User: How can an antibody grip a site made largely of glycine-rich loops and exposed backbone, with a few charged and greasy side chains between them? The target is a ferrous iron transporter FeoA-like domain-containing protein from Synergistota.

Target: MCPITIAPEGSEVTVARVAGGCESCRRLSELGLVPGVKVNVVQNSGGPLLLKIGESRFALGQGMALKVFVNGPCA

Starting Fv: VH: EVQLQQSGVELVRAGSSVKMSCKASGYTFTDYIDNWVKQRPGQGLEWIGYNLDDNDITAYNEKFKGKTTLTVDKSSSTAYMQLRSLTSEDSAVYFCARRILTDDDKFELYWGQGTTLTVSS VL: DIQMTQIPSSLSASLGDRVSISCRASQDLRGRLNWYQQKPDGTIKLLIYFAKLLHSGVPSRFSGSGSGTDYSLTISNLEQEDIATYFCQQLNVLPFTFGGGTKLEIK

Reply: Exposed backbone needs hydrogen-bond partners to replace the water it loses, while greasy patches need cover. All structures and outcomes here are computed, with each swap's effect inferred from a predicted complex rather than measured. Numbering is sequential along each chain; binder residues carry VH or VL, and the rest are the target's.

User: Is binding lower or higher after VH Asp103Ser?

Reply: Much lower, by prediction. The aspartate lies against target Gly21 and Glu23, hydrogen-bonding to the Glu23 and Ser24 backbone and the Ser24 side chain. A carboxylate suits the start of a helix like this one, and short, neutral serine probably cannot substitute. The variant has no reliable docking.

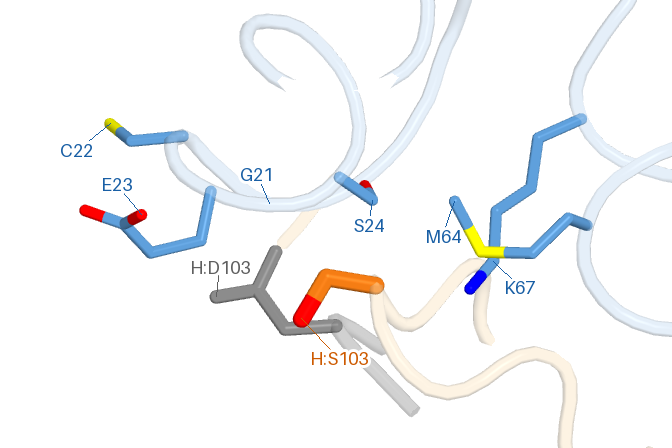
VH Asp103Ser, with the old side chain gray, the new one orange, and target residues including Glu23 and Ser24 blue. These views use one predicted model apiece and draw its polar contacts as dashes; only those that persist from model to model count as bonds in the text.

User: Should I expect VH Asp103Gln to leave binding intact, or change it?

Reply: Expect a large change for the worse, with no dependable placement. Glutamine can hydrogen-bond, so polarity alone seems insufficient without aspartate's charge or length.

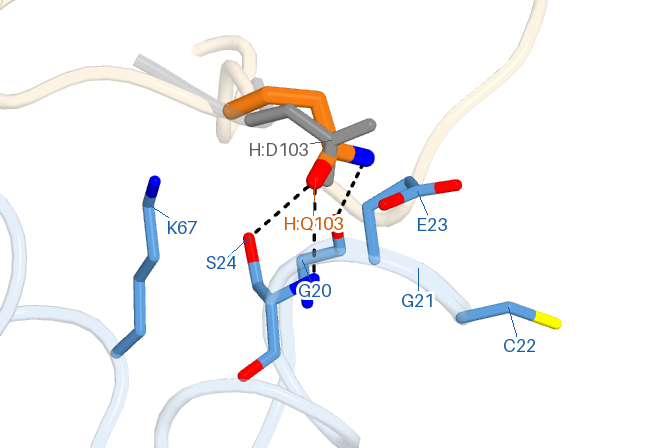
VH Asp103Gln near target Gly21, Glu23 and Ser24.

User: Which binds more tightly, VH Ile57Val or the running best?

Reply: The variant is predicted to, and becomes the running best. Valine, one carbon smaller, still covers target Met1, Arg17 and Phe69. Elsewhere, VH Asp103 gains packing against Ser24, and VH Asp105 reaches Gly61 and the Gly63 backbone, perhaps because the antibody settles differently.

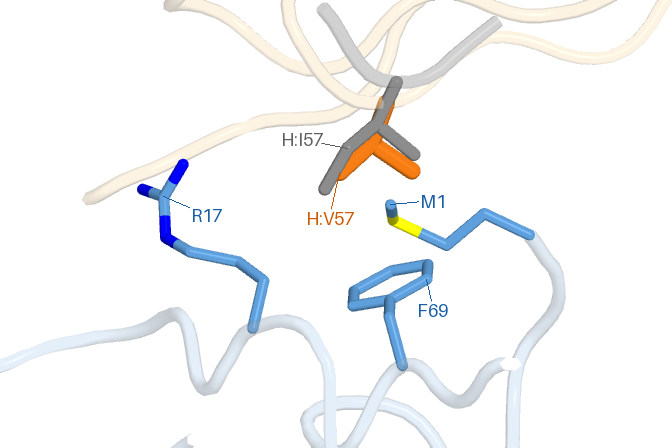
VH Ile57Val beside target Met1, Arg17 and Phe69.

User: Is binding lower or higher after VL Leu91Ile?

Reply: Higher in the prediction, so this swap is kept too. Leucine only grazes target Ile6 and isoleucine has no consistent contact, leaving the gain unexplained.

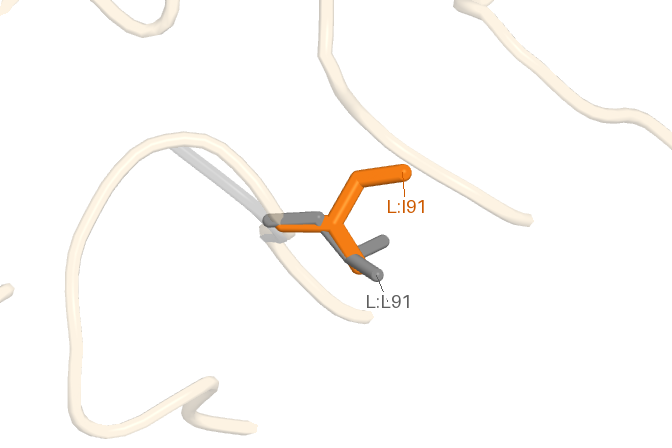
VL Leu91Ile, with no target residue close enough to draw.

User: Should VL Arg32Leu preserve binding, or change it?

Reply: It sharply worsens predicted binding. Arginine rests on target Thr5 and hydrogen-bonds to its backbone, Asn44 and Gln62. Leucine merely packs against Gln62, and VH Asp105 loses contacts too. This polar patch may suit a small greasy side chain poorly.

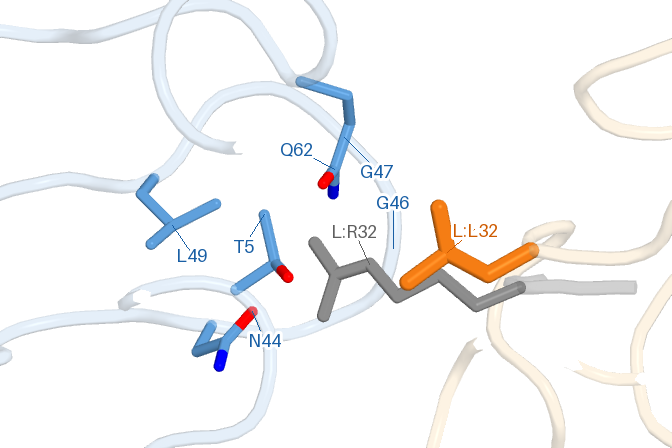
VL Arg32Leu near target Thr5, Asn44 and Gln62.

User: Compare VH Tyr50Ile plus VL Phe50Asn with the running best: which binds more tightly?

Reply: The running best, by a wide predicted margin. The tyrosine bonds to the target's Met1 backbone, and the phenylalanine covers Gln62, Gly63 and Leu66. Without both rings the complex is uncertain, and neither swap can be singled out.

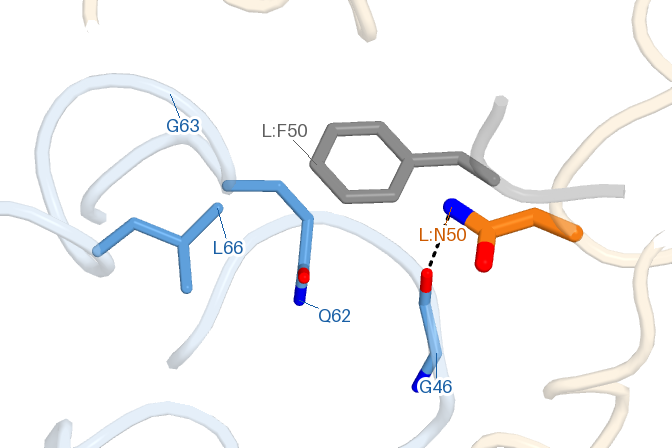
VL Phe50Asn near target Gln62, Gly63 and Leu66.

User: Is binding lower or higher after VH Thr102Gly?

Reply: Neither; it is predicted to be essentially the same. Glycine keeps the backbone bond to target Lys67 and adds others to Gly21 and Ser24. Losses at VH Thr30 and VH Leu101 may offset these gains. The running best stays.

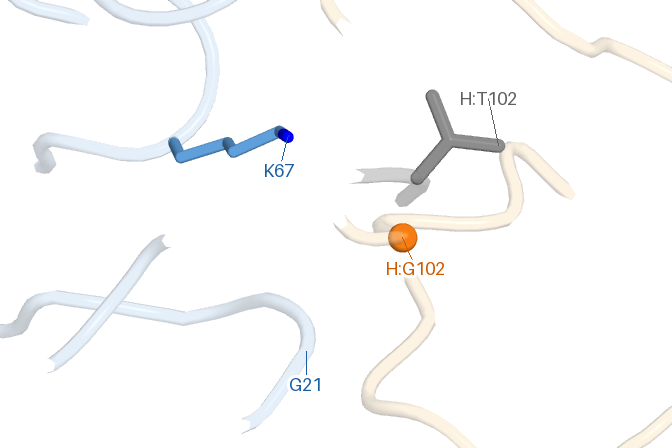
VH Thr102Gly beside target Gly21 and Lys67.

User: Should I expect VH Arg99Leu to leave binding intact?

Reply: Yes, expect it intact, though the swap is not kept. Arginine touches target Leu66 and bonds to its backbone, whereas leucine hardly reaches it. That bond appears dispensable.

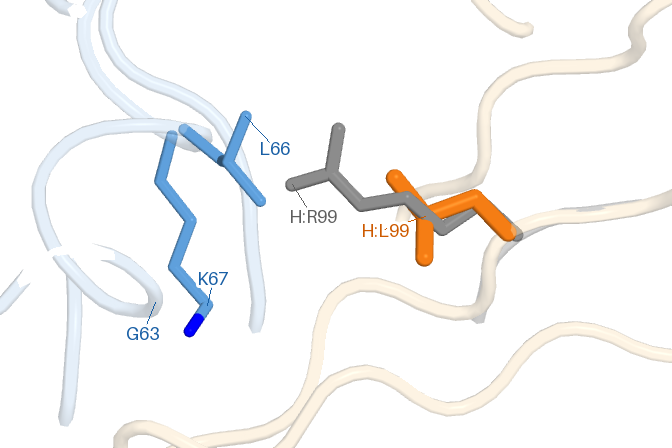
VH Arg99Leu near target Leu66 and Lys67.

User: Which binds more tightly, VH Asp54Glu plus VH Asp105Ser, or the running best?

Reply: The running best is predicted far tighter. VH Asp54 forms a salt bridge with target Arg17, and VH Asp105 bonds to the Gly63 and Met64 backbone at another helix start. Lengthening one acid or removing the other could be responsible; the variant's placement is too uncertain to tell.

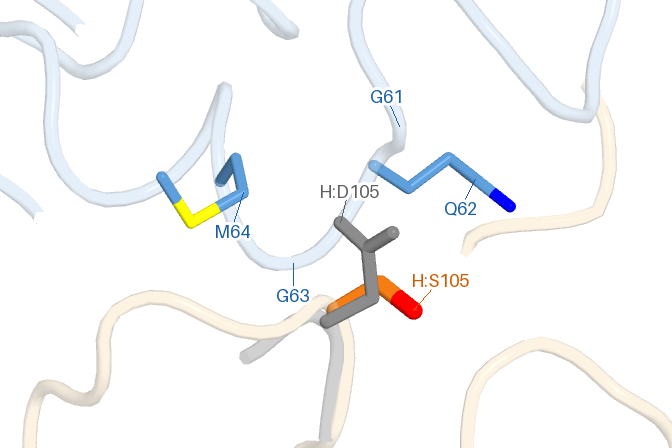
VH Asp105Ser near target Gly61, Gly63 and Met64.

User: Is binding lower or higher after VH Asp103Glu with VL Phe50Thr?

Reply: Far lower, as modelled. Glutamate retains the bonds to target Ser24 but no longer packs against it. Threonine only brushes Gln62, giving up the ring's cover of Gly63 and Leu66. This step cannot separate those losses.

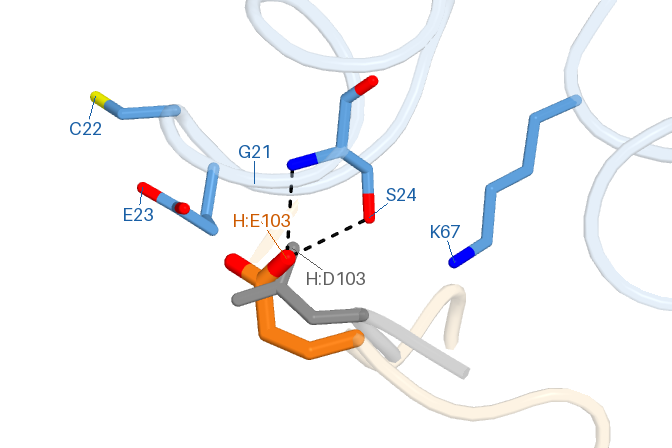
VH Asp103Glu near target Gly21, Glu23 and Ser24.

User: Should VH Asp103Arg with VL Phe96Tyr leave binding intact, or change it?

Reply: Expect much worse binding, with no trustworthy arrangement. Arginine brings bulk and positive charge to a helix start that generally prefers negative charge. Tyrosine adds a hydroxyl to a ring resting on greasy target Ile6. Either could hurt.

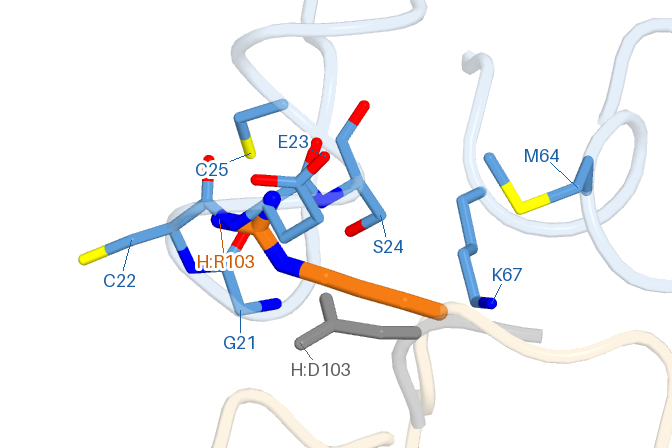
VH Asp103Arg near target Cys22, Glu23 and Ser24.

User: Compare VL Arg30Trp with the running best: which is tighter?

Reply: The running best, by a large computed margin. Arginine bonds to the target's Thr5 backbone and lies along Asn44 and Ser45. Tryptophan meets only Ser45 and Gly46, suggesting that a rigid ring cannot replace a flexible, positive side chain here.

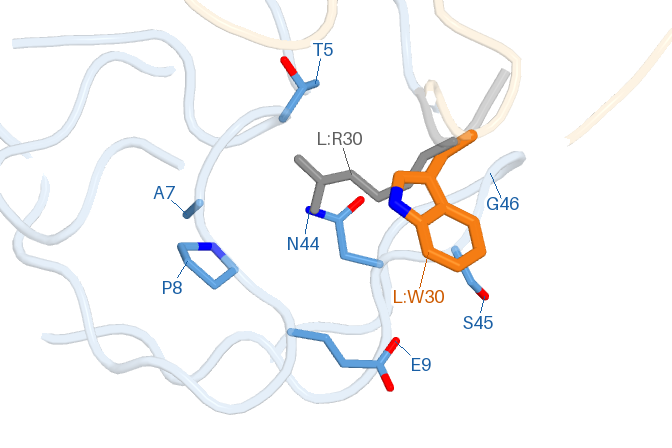
VL Arg30Trp near target Asn44, Ser45 and Gly46.

User: Is binding lower or higher after VL Arg32Glu?

Reply: Predicted binding is much lower, and no convincing complex emerges. Glutamate is shorter, reverses the charge and cannot donate arginine's hydrogen bonds, so it probably fits poorly among target Thr5, Asn44 and Gln62.

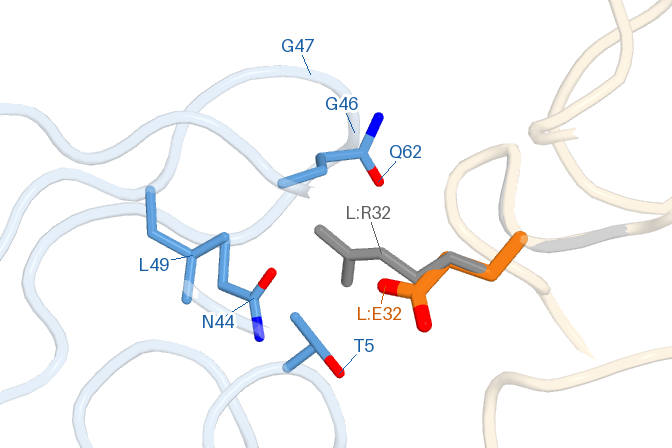
VL Arg32Glu near target Thr5, Asn44 and Gln62.

User: Should I expect VH Asp105Tyr to preserve binding, or change it?

Reply: Expect a steep decline, with the docking left uncertain. Aspartate tucks against target Gly61 and Gly63 while bonding to the helix backbone. A large neutral ring probably matches neither the space nor the polarity.

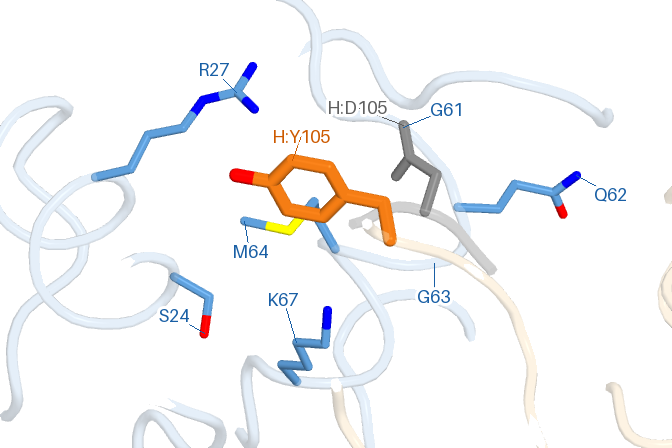
VH Asp105Tyr near target Gly61, Gly63 and Met64.

User: Which binds more tightly, VL Arg30Gly or the running best?

Reply: The running best, though the predicted loss is smaller than with tryptophan. Glycine gives up the target Thr5 bond and Asn44 packing, only skimming the nearby surface. VH Asp105 also loses its hold on Gly63.

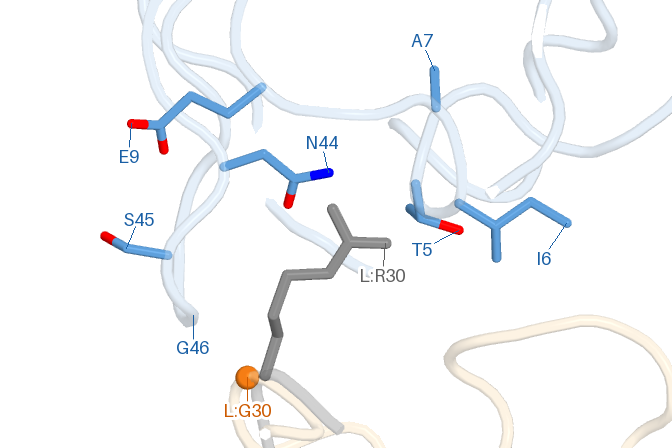
VL Arg30Gly near target Thr5, Asn44 and Ser45.

User: Is binding lower or higher after VL Arg30Lys with VL Arg32Tyr?

Reply: Neither; the predictions look equivalent, and the running best stays. Lysine still lies along target Asn44 and Ser45, and tyrosine covers Thr5 and Gln62. Both arginines' hydrogen bonds disappear, so long side chains with suitable polar ends may matter more than those particular bonds.

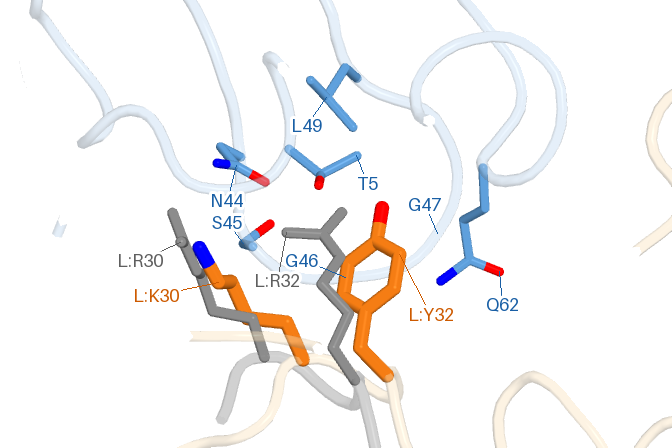
VL Arg30Lys and VL Arg32Tyr near target Thr5, Asn44, Ser45 and Gln62.

User: Should VH Asp56Ser with VH Thr102Gly leave binding intact, or change it?

Reply: Expect a large change for the better, and both swaps are kept. Serine lightly touches target Met1, as aspartate does, and also Arg17. Glycine again adds backbone bonds to Gly21 and Ser24, while VH Asp103 gains one to Cys22. Because the glycine swap alone is neutral, serine seems to contribute, by itself or in combination, although its faint contacts do not explain how.

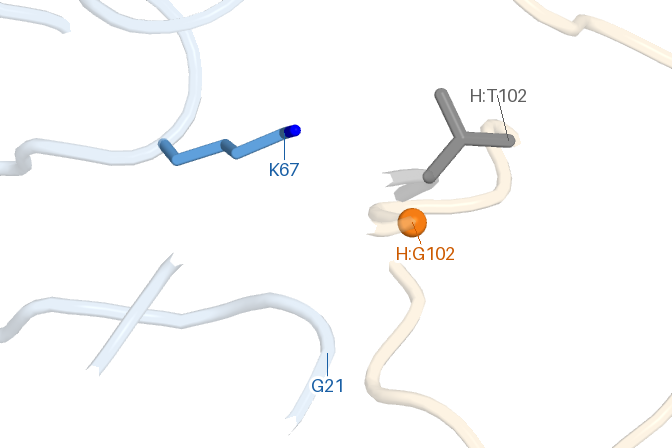
VH Thr102Gly beside target Gly21 and Lys67.

User: Which design comes out best overall?

Reply: The one carrying VH Asp56Ser, VH Ile57Val, VH Thr102Gly and VL Leu91Ile. It is predicted to bind far better than the start, with a confidently modelled interface.

Its sequence: VH: EVQLQQSGVELVRAGSSVKMSCKASGYTFTDYIDNWVKQRPGQGLEWIGYNLDDNSVTAYNEKFKGKTTLTVDKSSSTAYMQLRSLTSEDSAVYFCARRILGDDDKFELYWGQGTTLTVSS VL: DIQMTQIPSSLSASLGDRVSISCRASQDLRGRLNWYQQKPDGTIKLLIYFAKLLHSGVPSRFSGSGSGTDYSLTISNLEQEDIATYFCQQINVLPFTFGGGTKLEIK

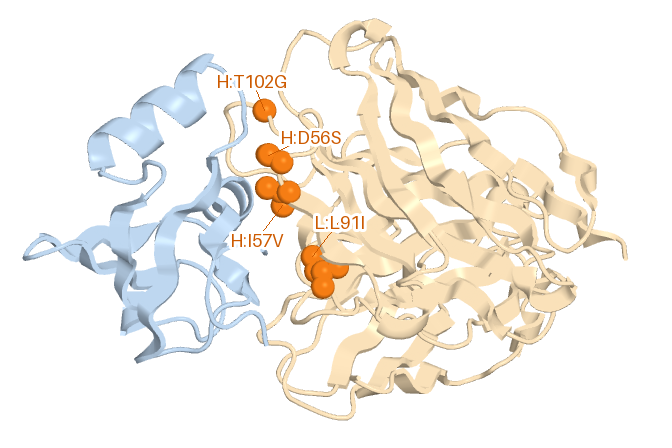
The final complex, with the target pale blue, the binder pale orange and the changed side chains as orange spheres.

User: What does this target want from a binder?

Reply: The predictions favor short acids at its two helix starts: VH Asp103 against target Cys22 to Ser24, and VH Asp105 against Gly63 and Met64. Every variant replacing either fares much worse, though some carry a second swap. Around target Thr5, Asn44 and Gln62, they favor long, polar-tipped side chains at VL 30 and VL 32, either two arginines or lysine paired with tyrosine. Avoid tryptophan or glycine at the former, and leucine or glutamate at the latter.

They also favor valine at VH 57, isoleucine at VL 91, and serine at VH 56 together with glycine at VH 102, while VH Arg99 looks replaceable. Keeping VH Asp54 against target Arg17 and the rings of VH Tyr50, VL Phe50 and VL Phe96 is prudent, although that evidence comes only from paired swaps.